Engineer: The target is a DUF3168 domain-containing protein from Micrococcaceae, with this sequence: MDNTDPVWPIQAAIYQALTGDAELMAEVTGVYDHVPKNTEFPYISIGEATVSPRGAHDRFGSRSTITIHGWSTYHGKREISALANHLVRILDHQPLEIEGLHTVYVHHAQTVTQTEQDNDIRHVACRFSIETEHVA

The starting binder is a nanobody, numbered sequentially rather than by an antibody scheme: QVQLVESGGGLVQAGGSLRLSCAASGSTSSIHFMGWYRQAPGKERELVAAIIVGNGNTYYADSVKGRFTISRDNAKNTVYLQMNSLKPEDTAVYYCAAILLNTVYRYWGQGTQVTVSS

Here is the predicted structure of the unmutated complex.
Amino acid sequence: MDNTDPVWPIQAAIYQALTGDAELMAEVTGVYDHVPKNTEFPYISIGEATVSPRGAHDRFGSRSTITIHGWSTYHGKREISALANHLVRILDHQPLEIEGLHTVYVHHAQTVTQTEQDNDIRHVACRFSIETEHVA
Amino acid sequence: QVQLVESGGGLVQAGGSLRLSCAASGSTSSIHFMGWYRQAPGKERELVAAIIVGNGNTYYADSVKGRFTISRDNAKNTVYLQMNSLKPEDTAVYYCAAILLNTVYRYWGQGTQVTVSS
Repeated sequence: MDNTDPVWPIQAAIYQALTGDAELMAEVTGVYDHVPKNTEFPYISIGEATVSPRGAHDRFGSRSTITIHGWSTYHGKREISALANHLVRILDHQPLEIEGLHTVYVHHAQTVTQTEQDNDIRHVACRFSIETEHVA
Repeated sequence: QVQLVESGGGLVQAGGSLRLSCAASGSTSSIHFMGWYRQAPGKERELVAAIIVGNGNTYYADSVKGRFTISRDNAKNTVYLQMNSLKPEDTAVYYCAAILLNTVYRYWGQGTQVTVSS
């Protein structure tokens, strides 16, 4: 049993938080960890989480980083910026209910917006840092 | 595969009320989101109100807060929009939309006209 690997519960909690928000869901076709073929824009994809042990007040603390992506074909940055704003609104400094963990901190660390050369696709990547603890 | 049918639109005087219905049929057990949008002539379609099926969370556009209420009858797979204190600027075609958790499509109804006379 791997008590120090919170990757799956964190991704599940983020999925539930995003799909439970009526304003985000009104904007996107869906939220995915694996994007189906022919998915209509705009949509959100959840990237992989990375987890590191942390020296916290107890020895079972962890810090996780996860990147959440927005994808758009709107010709300009209005739609992709709105998606980023929704992600930050839903997650930054907000409660996150994670099975088996006490959430200490959820923090928006970075947003990067990219415009692909010769393309109609706009991409935003929002990185979040999440500190959690197991209670021994 | 979901089909959405709106009803309840019509002509009403300012200050009046209407109740819109959106009946869903087909593979309705996986519906996760239902929402009402509207489009006035010459304007972009805008979100009016929405509800998440699983948790009941709702959203309302600022222009309708306090006047409109979205609700859902789980047994009938029907979402309603109760529109009170209607104003001429609420005149639009109102569309119902749904998203299923395991699909890549947003499903739309045909729309129902709401006209508010002064």

Analyst: All structures and effects on binding here are computed, not measured.

Engineer: How would the binder substitutions His32 to Asn and Thr103 to Glu change the interaction with the target?

Analyst: They are predicted to strengthen it greatly, and this variant becomes the baseline. In CDR1, His32 rests against the target's Thr19 and hydrogen bonds to its backbone. The smaller Asn keeps the bond without the packing. In CDR3, position 103 bonds to the target's Tyr32 through its own backbone, whether it is Thr or Glu. These contacts don't explain so large a gain, and neither substitution can be credited alone.

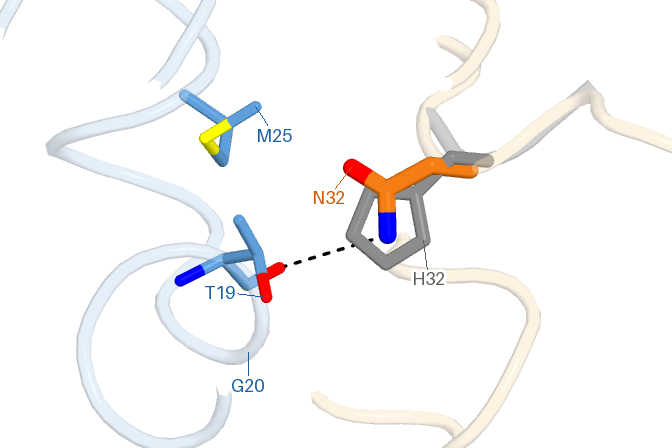
The binder's His32 to Asn is shown with the old side chain gray, the new one orange, and target residues Thr19, Gly20 and Met25 blue. Dashes in these pictures mark polar contacts in a single prediction; the text follows the consensus of the predictions, so the two can differ.

Engineer: What is the predicted consequence for binding of Asn32 to Tyr with Leu100 to Gln?

Analyst: Decline, and a large one. The binder can no longer be placed reliably on the target, so there are no new contacts to read. A bulky Tyr may not fit where Asn32 bonds to the backbone of the target's Thr19. Leu100 has no consistent target contact, but replacing it could alter the shape of CDR3.

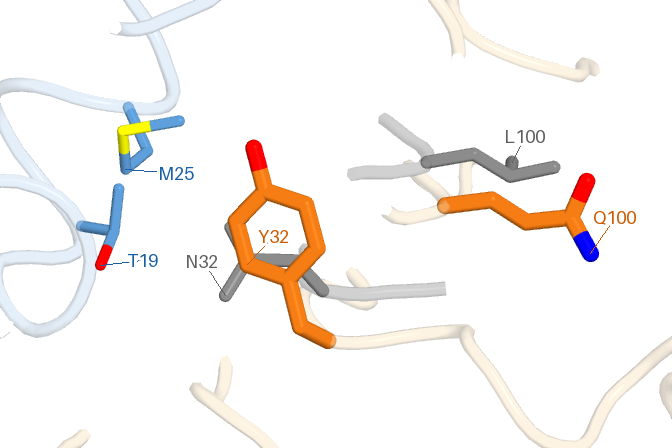
The binder's Asn32 to Tyr and Leu100 to Gln are shown with target residues Thr19 and Met25.

Engineer: Does Phe33 to Met with Ile99 to Tyr make this a better binder?

Analyst: No, a far worse one by prediction, with no dependable bound arrangement. In the baseline, Phe33 of CDR1 lies against the target's helical Met25 and Ala26, while Ile99 of CDR3 meets the target's Met25 and Thr29. Trading a flat ring for a flexible chain, and a compact branched residue for a large ring, may spoil the hydrophobic fit around that methionine.

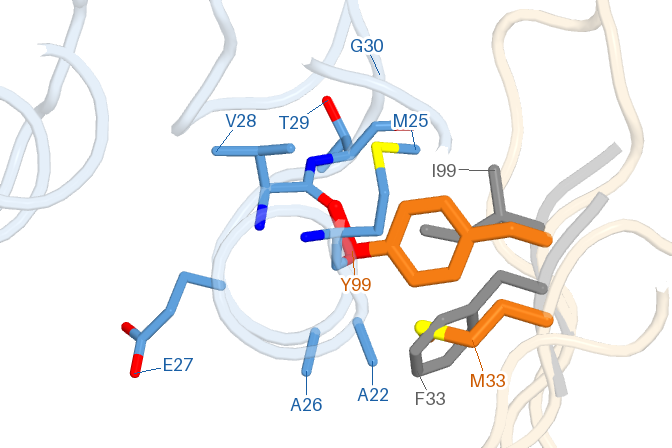
The binder's Phe33 to Met and Ile99 to Tyr are shown with target residues including Met25, Ala26 and Thr29.

Engineer: True or false: relative to the baseline, Ala50 to Leu with Ile52 to Leu would favor binding.

Analyst: False; the pair is predicted to disfavor it strongly, leaving the binder's position uncertain. Both sit in CDR2. Ile52 nestles against the target's Gly20, Asp21, Ala22 and Met25, while Ala50 just grazes that same Ala22. Leu is as hydrophobic as Ile but branches farther from the backbone, so shape may matter at 52. There may also be too little room for Leu at 50.

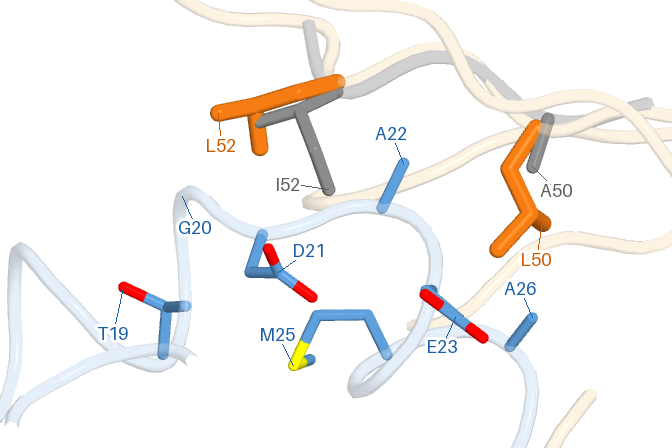
The binder's Ala50 to Leu and Ile52 to Leu are laid onto the baseline pose, with target residues including Gly20, Asp21, Ala22 and Met25.

Engineer: I need a binder at least as good as the baseline. Does Val104 to Ala with Tyr105 to Asn clear that bar?

Analyst: No, its predicted binding falls short. Ala104 still touches the target loop at Pro36 and Thr39, but loses the backbone-to-backbone hydrogen bond that Val104 makes with the target's Glu40. Tyr105 lies against that glutamate, whereas Asn hardly reaches it. A looser hold on Glu40 by CDR3 is a plausible cause.

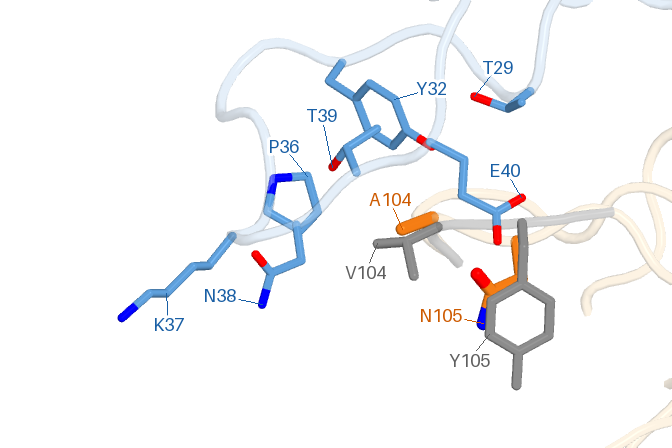
The binder's Val104 to Ala and Tyr105 to Asn are shown with target residues including Pro36, Thr39 and Glu40.

Engineer: After Ile52 to Thr and Tyr59 to Trp, does binding go down?

Analyst: Yes, predicted binding drops sharply, and no trustworthy complex emerges. Thr keeps the branching of Ile52 but offers less hydrophobic surface to the target's Ala22 and Met25. The baseline's Tyr59 leans on the target's Ala22 and Glu23 and hydrogen bonds to the latter. Trp is larger and lacks the hydroxyl, so either substitution could unsettle CDR2.

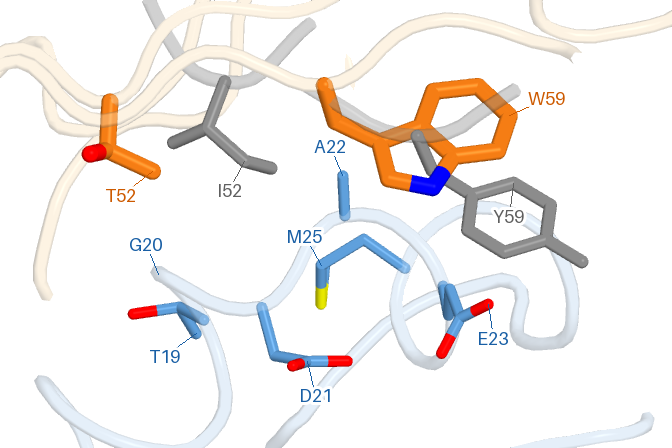
The binder's Ile52 to Thr and Tyr59 to Trp are shown with target residues including Gly20, Ala22, Glu23 and Met25.

Engineer: How would Ile99 to Val with Tyr105 to Phe change the interaction?

Analyst: It is expected to weaken it severely, with the binder finding no clear placement. Val removes a carbon from the side chain touching the target's Met25 and Thr29, and Phe removes the hydroxyl from the ring beside the target's Glu40. Both changes are conservative, and the baseline contacts don't account for the size of the loss.

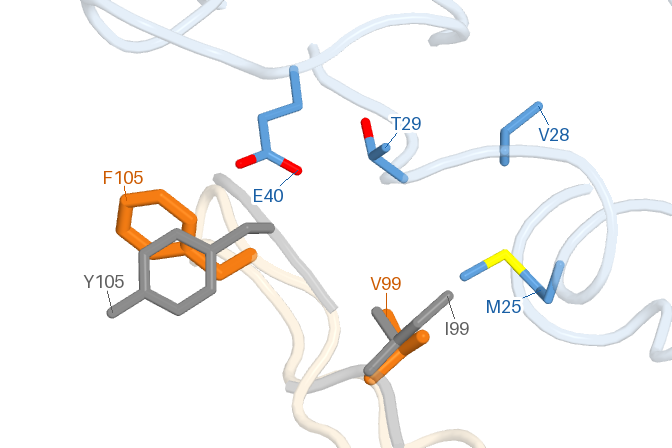
The binder's Ile99 to Val and Tyr105 to Phe are shown with target residues Met25, Val28, Thr29 and Glu40.

Engineer: Give me a verdict on the effect on binding of Asn55 to Thr with Val104 to Gly.

Analyst: None, or nearly none, in the prediction, so the baseline stays. In CDR2, Thr55 gives up the hydrogen bond from Asn to the backbone of the target's Gly20. Gly104 loses the packing against the target's Pro36 and Thr39, but keeps the backbone bond to Glu40 and takes over the bond to the target's Tyr32 from the binder's Glu103. This suggests that the backbone at 104 matters more than the side chain.

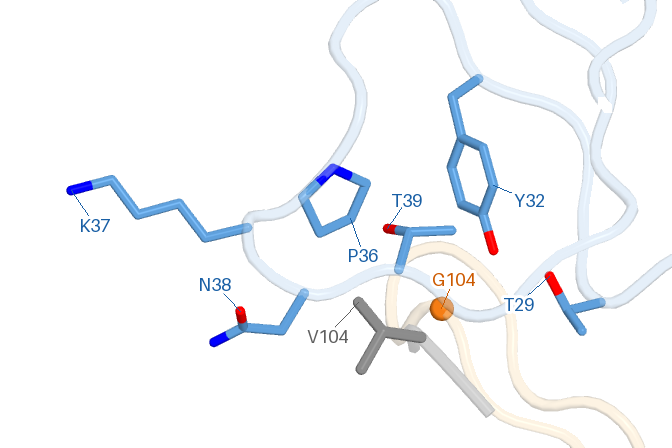
The binder's Val104 to Gly is shown with target residues including Tyr32, Pro36 and Thr39.

Engineer: Do Ile99 to Lys and Val104 to Thr make a better binder?

Analyst: No, a worse one, as modelled. Lys99 keeps the packing against the target's Met25 and Thr29 and adds hydrogen bonds to the target backbone at Met25 and Val28. However, the binder's Arg106 loses its own bond to Met25, perhaps because the two positive side chains compete. Thr104 still touches the target's Thr39 but loses Pro36 and the Glu40 bond, and the binder's Glu103 lets go of the target's Tyr32. The new bonds apparently don't repay these losses.

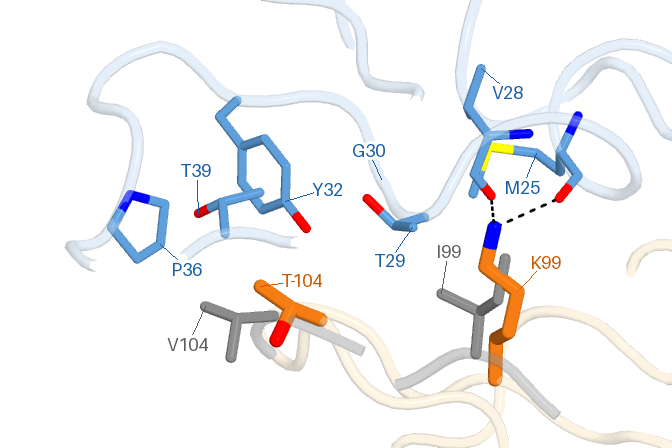
The binder's Ile99 to Lys and Val104 to Thr are shown with target residues including Met25, Val28, Pro36 and Thr39.

Engineer: True or false: Leu101 to Glu with Tyr105 to His would favor binding over the baseline.

Analyst: True; predicted binding improves, and both substitutions join the baseline. Position 101 in CDR3 only brushes the target's Tyr15, as either Leu or Glu. His105 lightly touches the target's Thr29 and Glu40, where Tyr sits more firmly against Glu40. The contacts don't explain the gain. More polar residues may suit these peripheral positions, though that is only an inference.

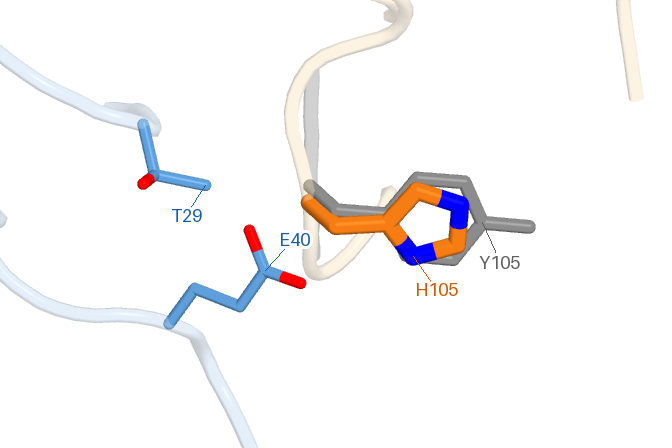
The binder's Tyr105 to His is shown with target residues Thr29 and Glu40.

Engineer: Does a variant with Ile99 to Val and Val104 to Pro at least match this new baseline?

Analyst: No, its computed binding is weaker. The shorter Val99 only skims the target's Met25, Val28 and Thr29, where Ile sits snugly against Met25 and Thr29. Pro104 keeps the backbone bond to the target's Glu40 and the contact with Thr39, but loses those that Val makes with Pro36 and Asn38. Since Gly at 104 seems tolerated and both variants with Val99 do poorly, thinner packing at 99 is a reasonable suspect.

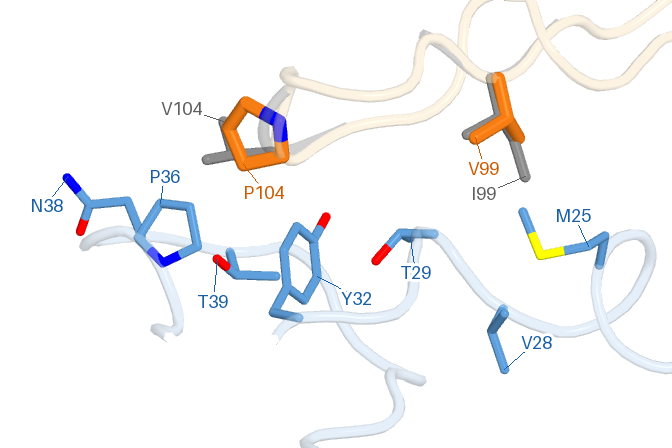
The binder's Ile99 to Val and Val104 to Pro are shown with target residues including Met25, Thr29, Pro36 and Thr39.

Engineer: Does binding fall after Phe33 to Leu and Ile99 to Asp?

Analyst: Yes, it is predicted to fall steeply, and the binding geometry becomes uncertain. Leu lacks the broad ring that Phe33 lays against the target's Met25 and Ala26. Asp99 would put a negative charge beside that hydrophobic methionine and nearby backbone carbonyls, where shedding its water is probably costly.

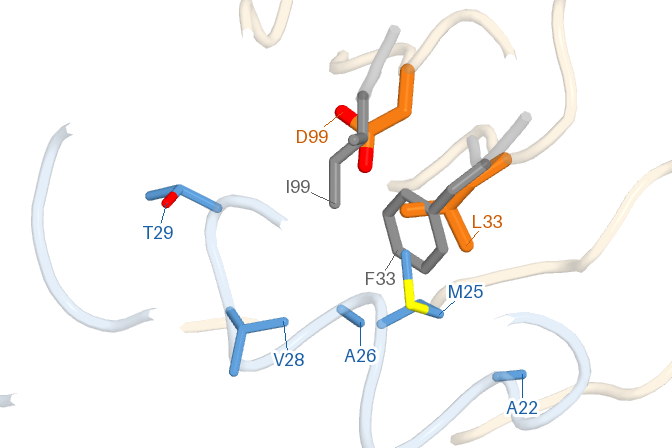
The binder's Phe33 to Leu and Ile99 to Asp are shown with target residues including Met25, Ala26 and Thr29.

Engineer: What would Ile52 to Gln with Arg106 to Asn do to the interaction?

Analyst: It would greatly weaken it, according to the prediction, which yields no reliable complex. Arg106 in CDR3 rests on the target's Ala26 and hydrogen bonds to the target backbone at Met25, Ala26 and Val28. A helix ends there, and its exposed carbonyls suit a long, positive donor. Asn is neutral and probably too short. Meanwhile, Gln52 brings a polar amide to the spot where Ile packs against the target.

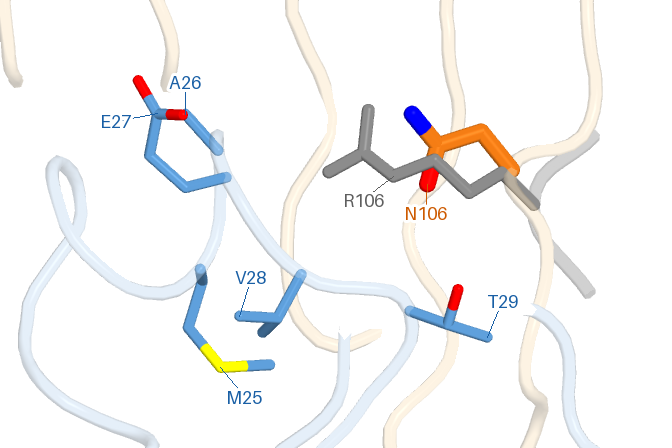
The binder's Arg106 to Asn is laid onto the baseline pose, with target residues including Met25, Ala26 and Val28.

Engineer: What follows for binding from Asn57 to Arg with Glu101 to Phe?

Analyst: Decline, predicted to be large, with no settled position for the binder. Asn57 in CDR2 hydrogen bonds to the backbone of the target's Gly20, a close contact that the much longer Arg may not reproduce. Glu101 scarcely meets the target's Tyr15, but Phe makes that position hydrophobic again and could also contribute.

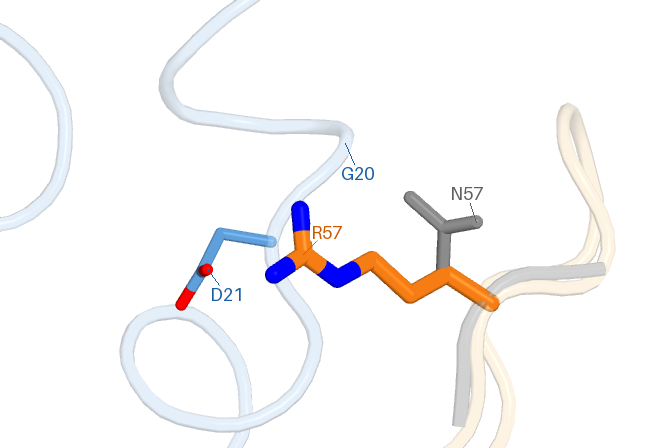
The binder's Asn57 to Arg is laid onto the baseline pose, with target residues Gly20 and Asp21.

Engineer: Is the binder better with Asn55 to Gln and Tyr59 to Phe?

Analyst: No, it is predicted to be worse, and it sits differently on the target. In the baseline, Asn55 bonds to the target's Gly20 and Tyr59 to the target's Glu23. Now Gln55 lies against the target's Val35, Thr39, Phe41 and Tyr43 and bonds to the backbone of Asn38 and Thr39. Phe59 meets the target's Phe41, Thr73, Asp120 and Ile121. These contacts reflect the changed placement. Because the Thr55 variant loses the Gly20 bond at little apparent cost, the missing Tyr59 hydroxyl may matter, though no variant isolates it.

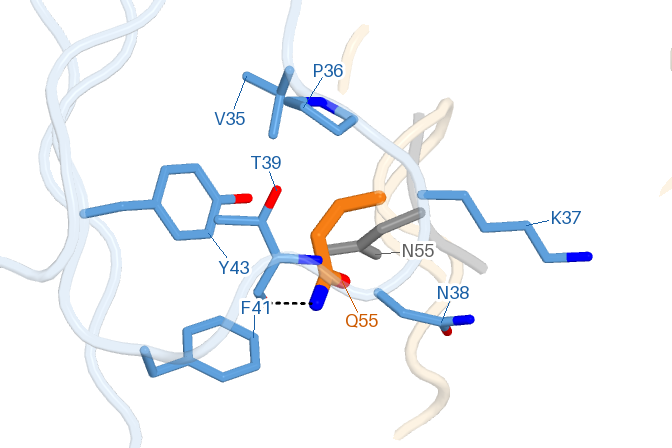
The binder's Asn55 to Gln is shown with the old binder laid onto the new pose, beside target residues including Val35, Asn38, Thr39, Phe41 and Tyr43.

Engineer: Which design is best overall?

Analyst: The one carrying His32 to Asn, Leu101 to Glu, Thr103 to Glu and Tyr105 to His. It is predicted to bind far better than the start, and its interface is modelled with confidence: QVQLVESGGGLVQAGGSLRLSCAASGSTSSINFMGWYRQAPGKERELVAAIIVGNGNTYYADSVKGRFTISRDNAKNTVYLQMNSLKPEDTAVYYCAAILENEVHRYWGQGTQVTVSS

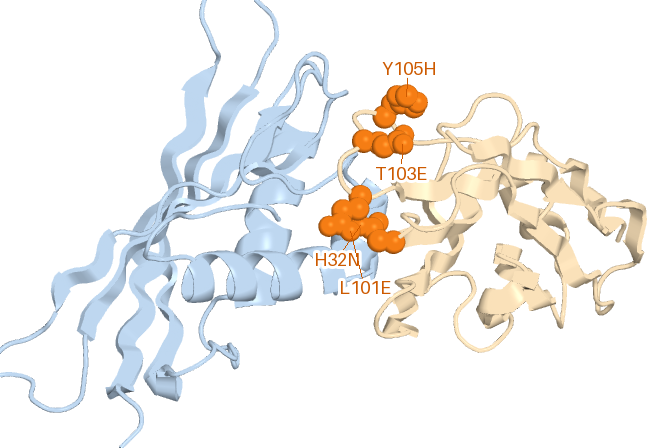
The whole final complex is shown with the target pale blue, the binder pale orange, and side chains that differ from the start as orange spheres.

Engineer: What does this target want from a binder?

Analyst: The predictions favor closely fitted hydrophobic side chains around the target's Ala22, Met25 and Ala26, supplied by the binder's aromatic Phe33 and branched Ile52 and Ile99. Around that core they favor hydrogen bond donors of suitable reach: a short Asn57 for the target's Gly20 backbone, Tyr59 for its Glu23, and a long, positive Arg106 for its helix end. The framework's Tyr37 and Leu47 also contact the target's Ala26, but are untested.

At binder positions 103 and 104, the predictions favor keeping backbone bonds to the target's Tyr32 and Glu40. They also favor the polar pairs Asn32 with Glu103 and Glu101 with His105, for reasons the contacts leave open.

They disfavor variants that resize, reshape or add polarity to the core, add bulk at binder positions 32, 50 or 57, replace Tyr59, or shorten Arg106. Every variant pairs two substitutions, so each preference at a single position remains an inference.